The surface this binder covers is a stretch of helix lined with leucine, isoleucine and aromatic side chains, with arginines around its edges. It belongs to a ribbon-helix-helix domain-containing protein from Alphaproteobacteria.

Here is the target: MNTAKLVLNTPVKRNIYIAGRRTSLQLETYVWDCVDSILDYENLSLSMLCTELKIRSGRLRMAQAIRLFILIYFRTMSKAMNPYQEGADLVRSPPAARFNCLIEALQILSQRAPRA

And here is the starting minibinder, 89 residues long: MNALEILAVAHDYIDDFIEDDDDDIELLQVIAEEAYEALKAFTSDKDLIDAFEDVLTKINKAKSADLAKEFAKALQSAIDFLEKEEEES

Modelled complex:
Amino acid sequence: MNTAKLVLNTPVKRNIYIAGRRTSLQLETYVWDCVDSILDYENLSLSMLCTELKIRSGRLRMAQAIRLFILIYFRTMSKAMNPYQEGADLVRSPPAARFNCLIEALQILSQRAPRA
Amino acid sequence: MNALEILAVAHDYIDDFIEDDDDDIELLQVIAEEAYEALKAFTSDKDLIDAFEDVLTKINKAKSADLAKEFAKALQSAIDFLEKEEEES
């Protein structure tokens, strides 16, 4: 593992509020960078995102839900930026980037997360 | 965001799964499938995708989470491959 990867994977703890309750969340620096990118692009607070994930994540702990959400969100965004993917009907497919990668990713998480 | 970054997130996830000695086969299958879908969204390298798909097929047929370490090795191999390509650009 090179030194750049080691530095980016340093654990970082943040305190957040979910439904009025203070919760501690520890993720690697790189994962926080991904979260922060999503929050900035979607104009969303961390507490709001975590509240939505809590509702949809089944038996996942919050750190697990965030990592799964990151995977889903960025693949959804990638597909929205490339509307000509295999099997896509351009005329009938709305540009996903205009209508909500966030909502689509949350819906997929709700469908894919293991149930409690 | 690129394929290397996405695979790093998936690798961190599976490392946490292994460290916790997690036996949740349903969760492992979800992690593996979402990592595979994310990989396909960021690379078109057929050999890499096919190798990953082979491991995913084993995990989808598995009855326990004992393939988590094999999956982590596949993620690391993909990361190593992509890092090598980036250096040789």
């Amino acid at each position: 593992m090179n030194t750049a990867k080691l530095v980016l994977n340093t654990p970082v703890k943040r305190n957040i509020y979910i439904a009025g309750r203070r919760t501690s969340l520890q993720l690697e620096t790189y994962v926080w960078d991904c979260v922060d990118s999503i929050l900035d692009y979607e104009n969303l607070s961390l507490s709001m995102l975590c509240t939505e994930l809590k509702i949809r994540s089944g038996r996942l702990r919050m750190a697990q839900a965030i990592r799964l959400f990151i995977l889903i969100y960025f693949r959804t965004m990638s597909k929205a930026m490339n509307p000509y993917q295999e099997g896509a009907d351009l005329v009938r497919s709305p540009p996903a980037a205009r209508f909500n990668c966030l909502i689509e990713a949350l819906q997929i998480l709700s469908q894919r997360a293991p149930r409690a | 965001m690129n394929a290397l970054e996405i695979l790093a997130v998936a690798h961190d996830y599976i490392d946490d799964f292994i460290e916790d000695d997690d036996d949740d086969i349903e969760l492992l299958q979800v992690i593996a499938e979402e990592a595979y879908e994310a990989l396909k969204a960021f690379t078109s390298d057929k050999d890499l995708i096919d190798a990953f798909e082979d491991v995913l097929t084993k995990i989808n047929k598995a009855k326990s989470a004992d393939l988590a370490k094999e999956f982590a090795k596949a993620l690391q191999s993909a990361i190593d491959f992509l890092e090598k390509e980036e250096e040789e650009s």

All the structures and binding effects we discuss are computed, not measured. Each step makes swaps in the baseline, the best design so far.

We begin with E26L+F42Y. Predicted effect on affinity: strongly detrimental. The binder's Glu26 pairs with target Arg59 and rests against Pro114, and leucine does neither. Binder Tyr42 keeps the old phenylalanine's contact with target Phe74 but leaves Ser78. The lost charge pair is a plausible cause, though the swaps come together.

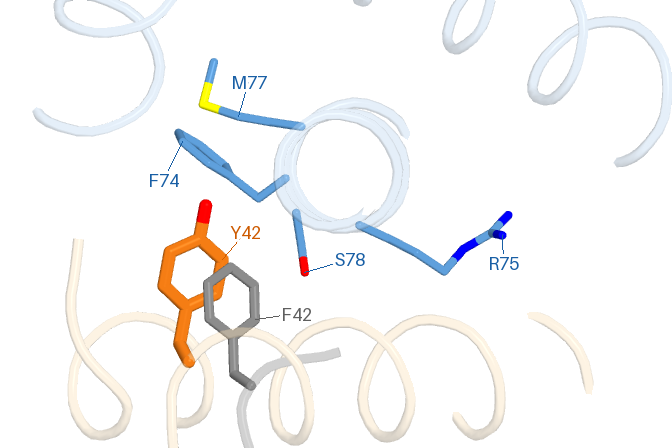
F42Y, with the old side chain gray, the new one orange, and target Phe74, Arg75 and Ser78 blue. Each close-up shows one of several predicted models, with close polar atoms joined by dashes; the text counts only contacts that most of the models share.

As a variant of the baseline, F42H+E83W is a weaker predicted binder. Histidine likewise holds target Phe74 without Ser78. Tryptophan lies against target Asn2 and Lys5, but cannot replace the glutamate's salt bridge to that lysine.

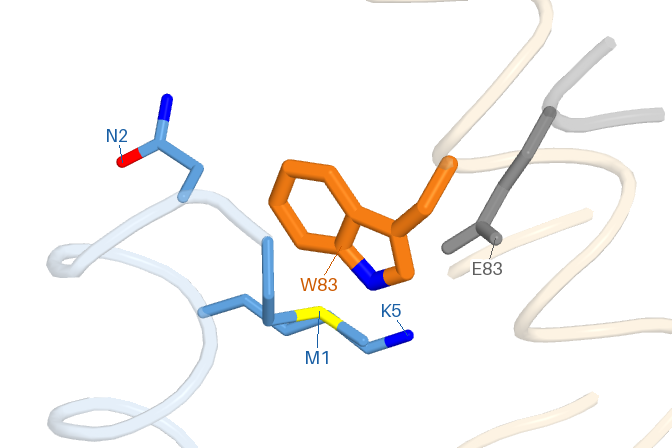
E83W beside target Met1, Asn2 and Lys5.

Bearing D20R+D24G, the binder is expected to bind less strongly. Its Asp20 and Asp24 pair with target Arg61 and Arg59, respectively. Now arginine faces arginine, glycine makes no lasting contact, and binder Glu26 loses its partners too. This positive target loop appears to favor acids.

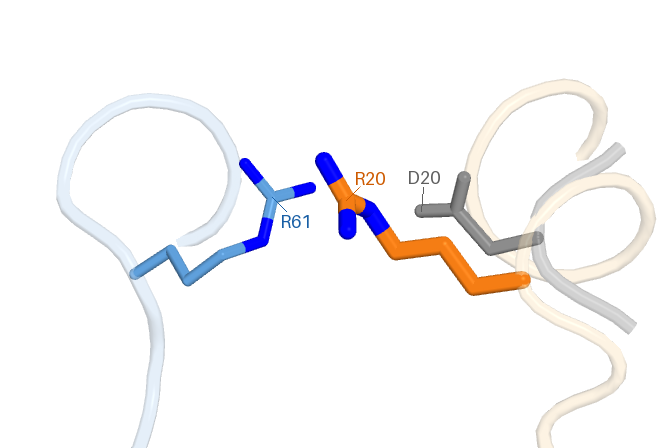
D20R beside target Arg61.

Next is I6H+D20E. Modelled effect on affinity: very unfavorable. Glutamate preserves the bridge to target Arg61, so suspicion falls on histidine. It hydrogen-bonds to the backbone of target Leu71, but puts a polar ring where isoleucine met target Phe74, and binder Phe42 loses hold of that residue.

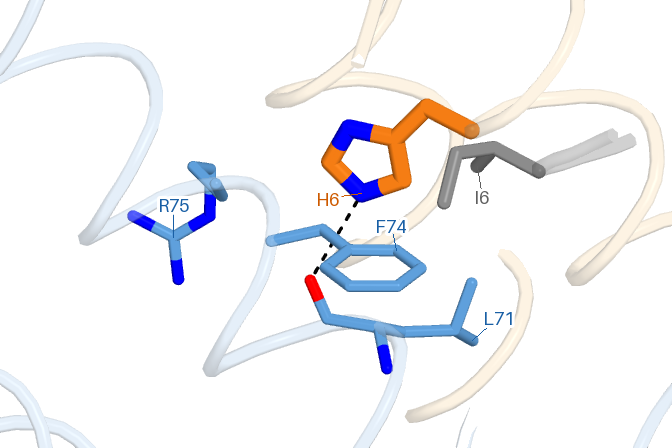
I6H among target Leu71, Phe74 and Arg75.

V30T+A41L makes a much weaker binder in the prediction. Threonine keeps valine's neighbors, target Leu68 and Arg112, while adding polarity. Leucine reaches target Gln85 but gives up alanine's backbone hydrogen bond to Ser78, and binder Glu33 loses its bridge to target Arg112. Either swap could unsettle the binder's second helix.

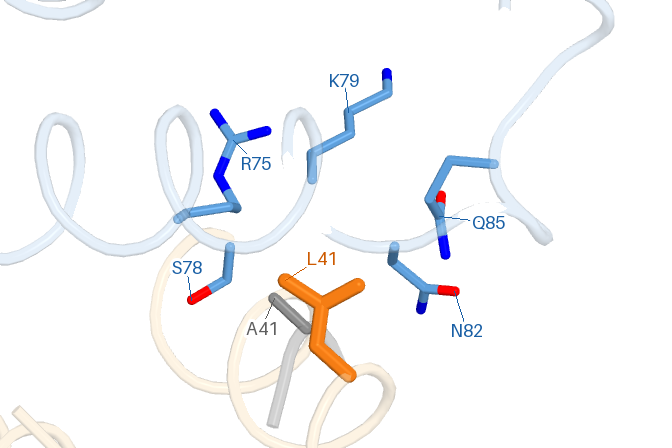
A41L with target Arg75, Ser78 and Gln85.

With A10W+E37Y, computed binding is far less strong. Binder Ala10 nestles against target Leu71, whereas tryptophan finds no stable contact, and binder Tyr13 loses its hydrogen bond to target Gln64. Perhaps the large ring does not fit. The new tyrosine, like the glutamate before it, leans on target Arg75, but without a complementary charge.

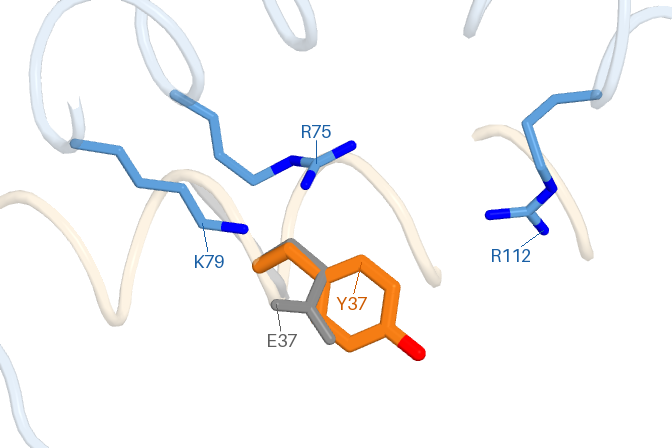
E37Y with target Arg75, Lys79 and Arg112.

For E5D+E37Q, the expected effect on affinity is detrimental. The shorter aspartate keeps a backbone hydrogen bond to target Tyr30 but no longer packs against it. Glutamine stays on target Arg75, uncharged. Elsewhere, binder Asp16 comes near target Glu28, a possible source of repulsion.

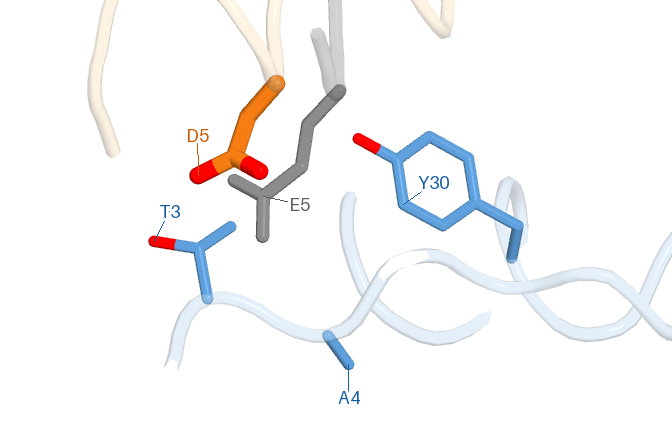
E5D near target Thr3, Ala4 and Tyr30.

The D12L+D24E variant is predicted to be a far weaker binder. Leucine removes a like charge beside target Glu28 and touches Tyr30, while glutamate retains the bridge to target Arg59. That sounds harmless, and these contacts don't explain the drop, although the binder's second helix loses some packing against target Pro114, Leu68 and Arg75.

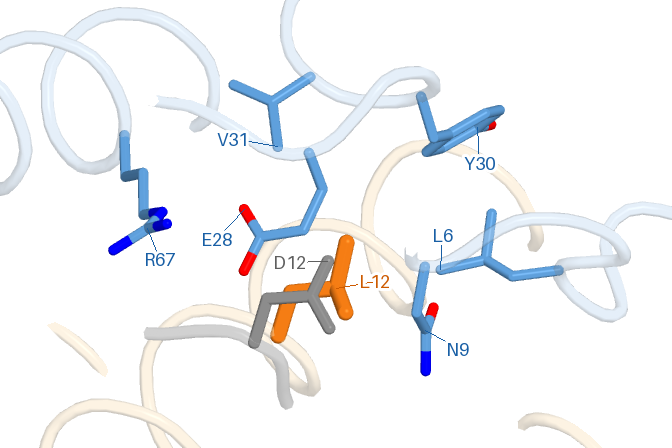
D12L with target Glu28, Tyr30 and Arg67.

Carrying E5M+D22N, the binder holds less tightly in the model. Methionine only grazes target Tyr30 and Cys34, giving up the packing and backbone hydrogen bond that glutamate had with Tyr30. Binder position 22 merely brushes target Gln64 before and after, so E5M is the likelier cause.

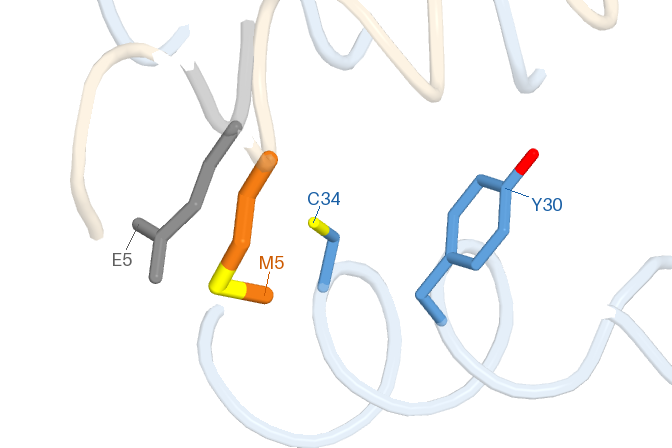
E5M beside target Tyr30 and Cys34.

Now V30Q+E37I. Predicted effect on affinity: sharply negative. Both positions keep their target neighbors, Leu68 and Arg112 for the first, Arg75 for the second, while binder Glu26 slips off target Pro114. The cost may lie in putting an amide against leucine, or in removing an acid beside arginine.

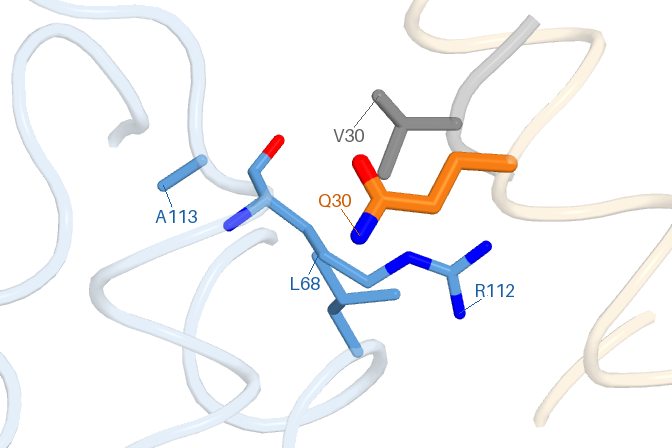
V30Q with target Leu68, Arg112 and Ala113.

Relative to the baseline, F42L+D50E is a weaker modelled binder. Leucine drops the ring's contacts with target Phe74 and Ser78, and binder Ala41 leaves target Arg75. Binder position 50 has no settled partner either way. Losing packing with nothing gained in return may be the problem.

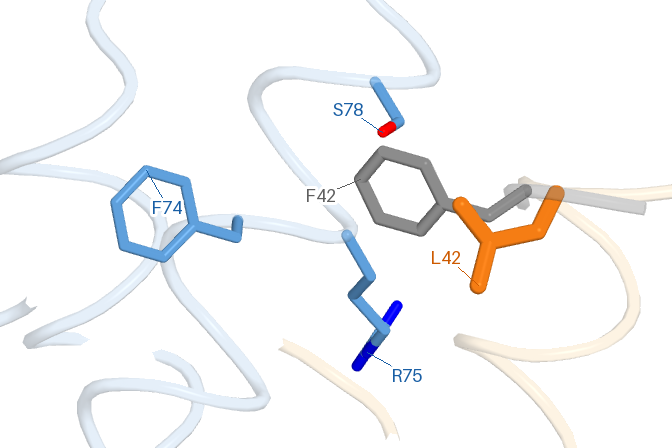
F42L with target Phe74, Arg75 and Ser78.

Bearing E33Y+F42Y, the binder has about unchanged predicted strength. Its Tyr33 trades a salt bridge with target Arg112 for packing. Its Tyr42 this time keeps both target Phe74 and Ser78, adding a hydrogen bond to the Phe74 backbone. So tyrosine can be tolerated here, which points toward E26L as the trouble in our first step. The starting design is still the baseline.

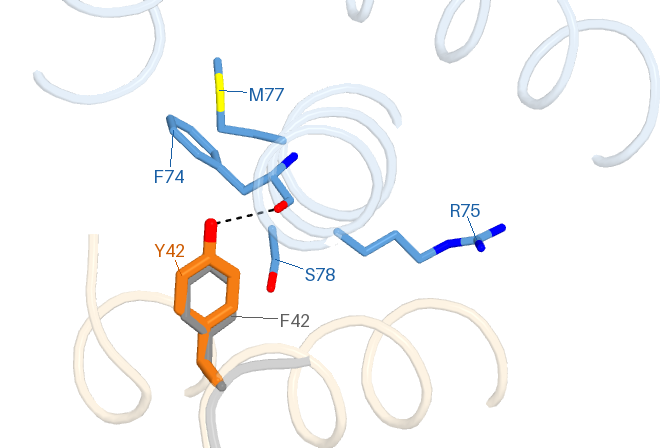
F42Y with target Phe74, Met77 and Ser78.

Next, Y13E+E83Q. Computed effect on affinity: beneficial. Binder Tyr13 touches target Gln64, Arg67 and Leu68 and hydrogen-bonds to the Gln64 backbone. Glutamate gives up that bond and Leu68, but forms a salt bridge with Arg67. Binder Gln83 lets go of target Lys5, and binder Ile6 gains target Leu71. The new charge pair is an appealing explanation, though neither swap is tested alone. Both enter the baseline.

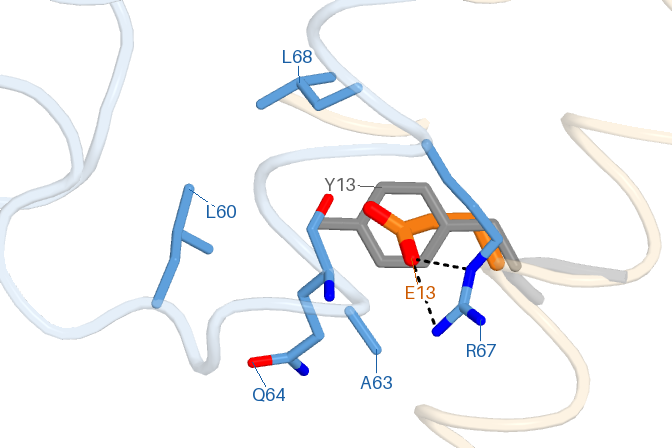
Y13E among target Gln64, Arg67 and Leu68.

As a variant of this baseline, E13L+E33Y is expected to be about equally effective. Leucine loses the bridge to target Arg67 but recovers Leu68, while binder Asp12 takes up pairing with that arginine. Tyrosine settles against target Arg112, which binder Glu33 now hardly reaches. Gains and losses may cancel, and neither swap is kept.

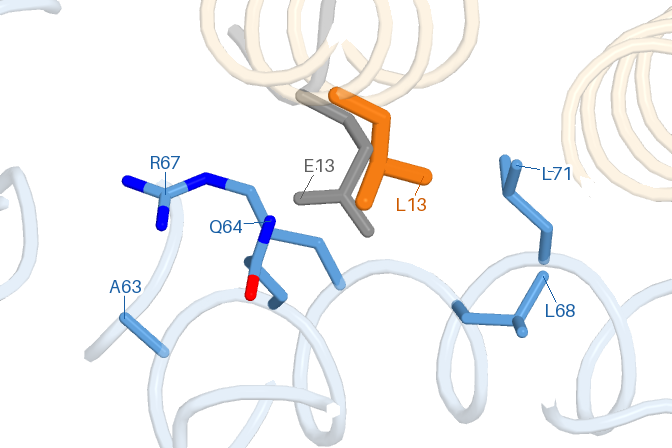
E13L with target Gln64, Arg67, Leu68 and Leu71.

With A8M+D12S, the binder is predicted to bind more strongly. Methionine keeps alanine's packing and backbone hydrogen bond with target Tyr30, while offering more nonpolar surface. Binder Asp12 hydrogen-bonds to that tyrosine but sits near the negative target Glu28. Neutral serine instead bonds to target Glu28 and Arg67, plausibly turning repulsion into attraction. Either swap may contribute, and both carry forward.

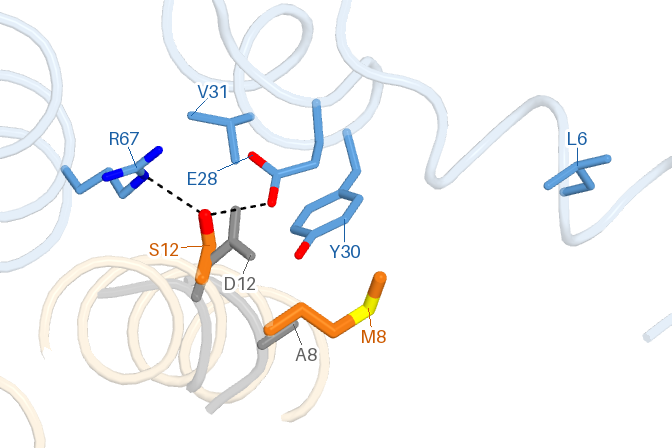
A8M+D12S with target Glu28, Tyr30 and Arg67.

For D16R+A35E, the modelled effect on affinity is heavily detrimental. Binder Asp16 bridges target Arg61 and Arg67. Arginine pairs with target Glu28 instead and brings a like charge near Arg67. Glutamate presses on target Leu71, which alanine only skimmed, and packing on target Leu60 and Leu68 diminishes. Both new charges look poorly placed.

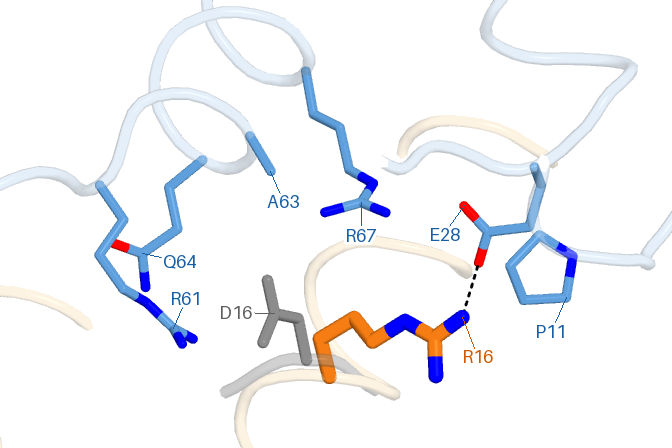
D16R among target Glu28, Arg61 and Arg67.

D21G+F42R gives a roughly equal binder in the prediction. Binder position 21 has no regular target contact either way, and arginine abandons target Phe74 and Ser78. The binder shifts, so its Met1 reaches target Ile38 and Tyr73 while its Ser12 loses its hydrogen bonds. The new packing may offset the losses, and the baseline stands.

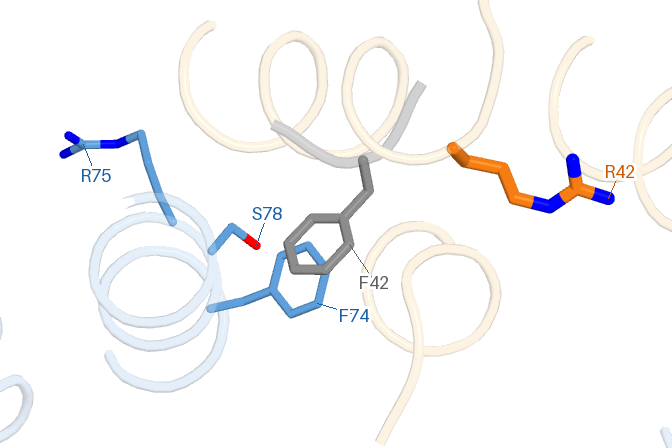
F42R with target Phe74, Arg75 and Ser78.

The best design, then, is A8M+D12S+Y13E+E83Q, with a confidently modelled interface and far better predicted binding than the start.

Here is its sequence: MNALEILMVAHSEIDDFIEDDDDDIELLQVIAEEAYEALKAFTSDKDLIDAFEDVLTKINKAKSADLAKEFAKALQSAIDFLQKEEEES

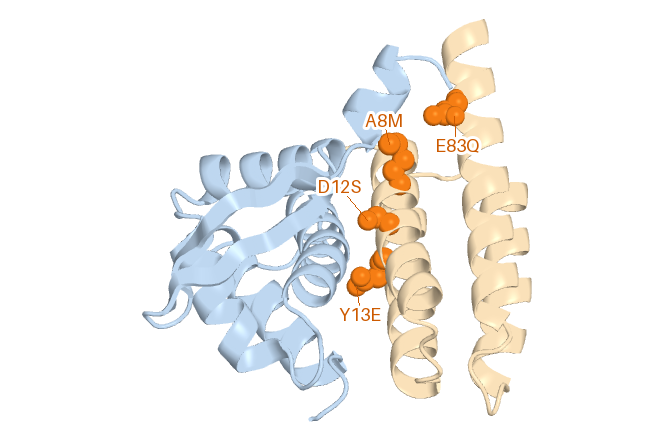
The final complex, with the target pale blue, the binder pale orange, and side chains changed from the start as orange spheres.

So what does this target want? Because the swaps come in pairs, each preference is an inference. Along the binder's first helix, the predictions favor nonpolar side chains at 6, 8 and 9, against target Tyr30, Ile70 and Leu71, and a small one at 10. They favor a small, neutral hydrogen-bonding residue at 12, and glutamate at 13 facing target Arg67, although leucine appears workable there.

Around that patch, they favor acids at binder positions 16, 20, 24 and 26 for target Arg67, Arg61 and Arg59, and at 34 and 37 near target Arg75. Binder Val30 and Ala41 look worth keeping. An aromatic ring at binder position 42 suits this pose, though a shifted pose does without it.

They disfavor positive charges opposite target Arg61 and Arg67, polar groups at binder positions 6, 30 and 35, and changes that pull binder Glu26 away from target Pro114.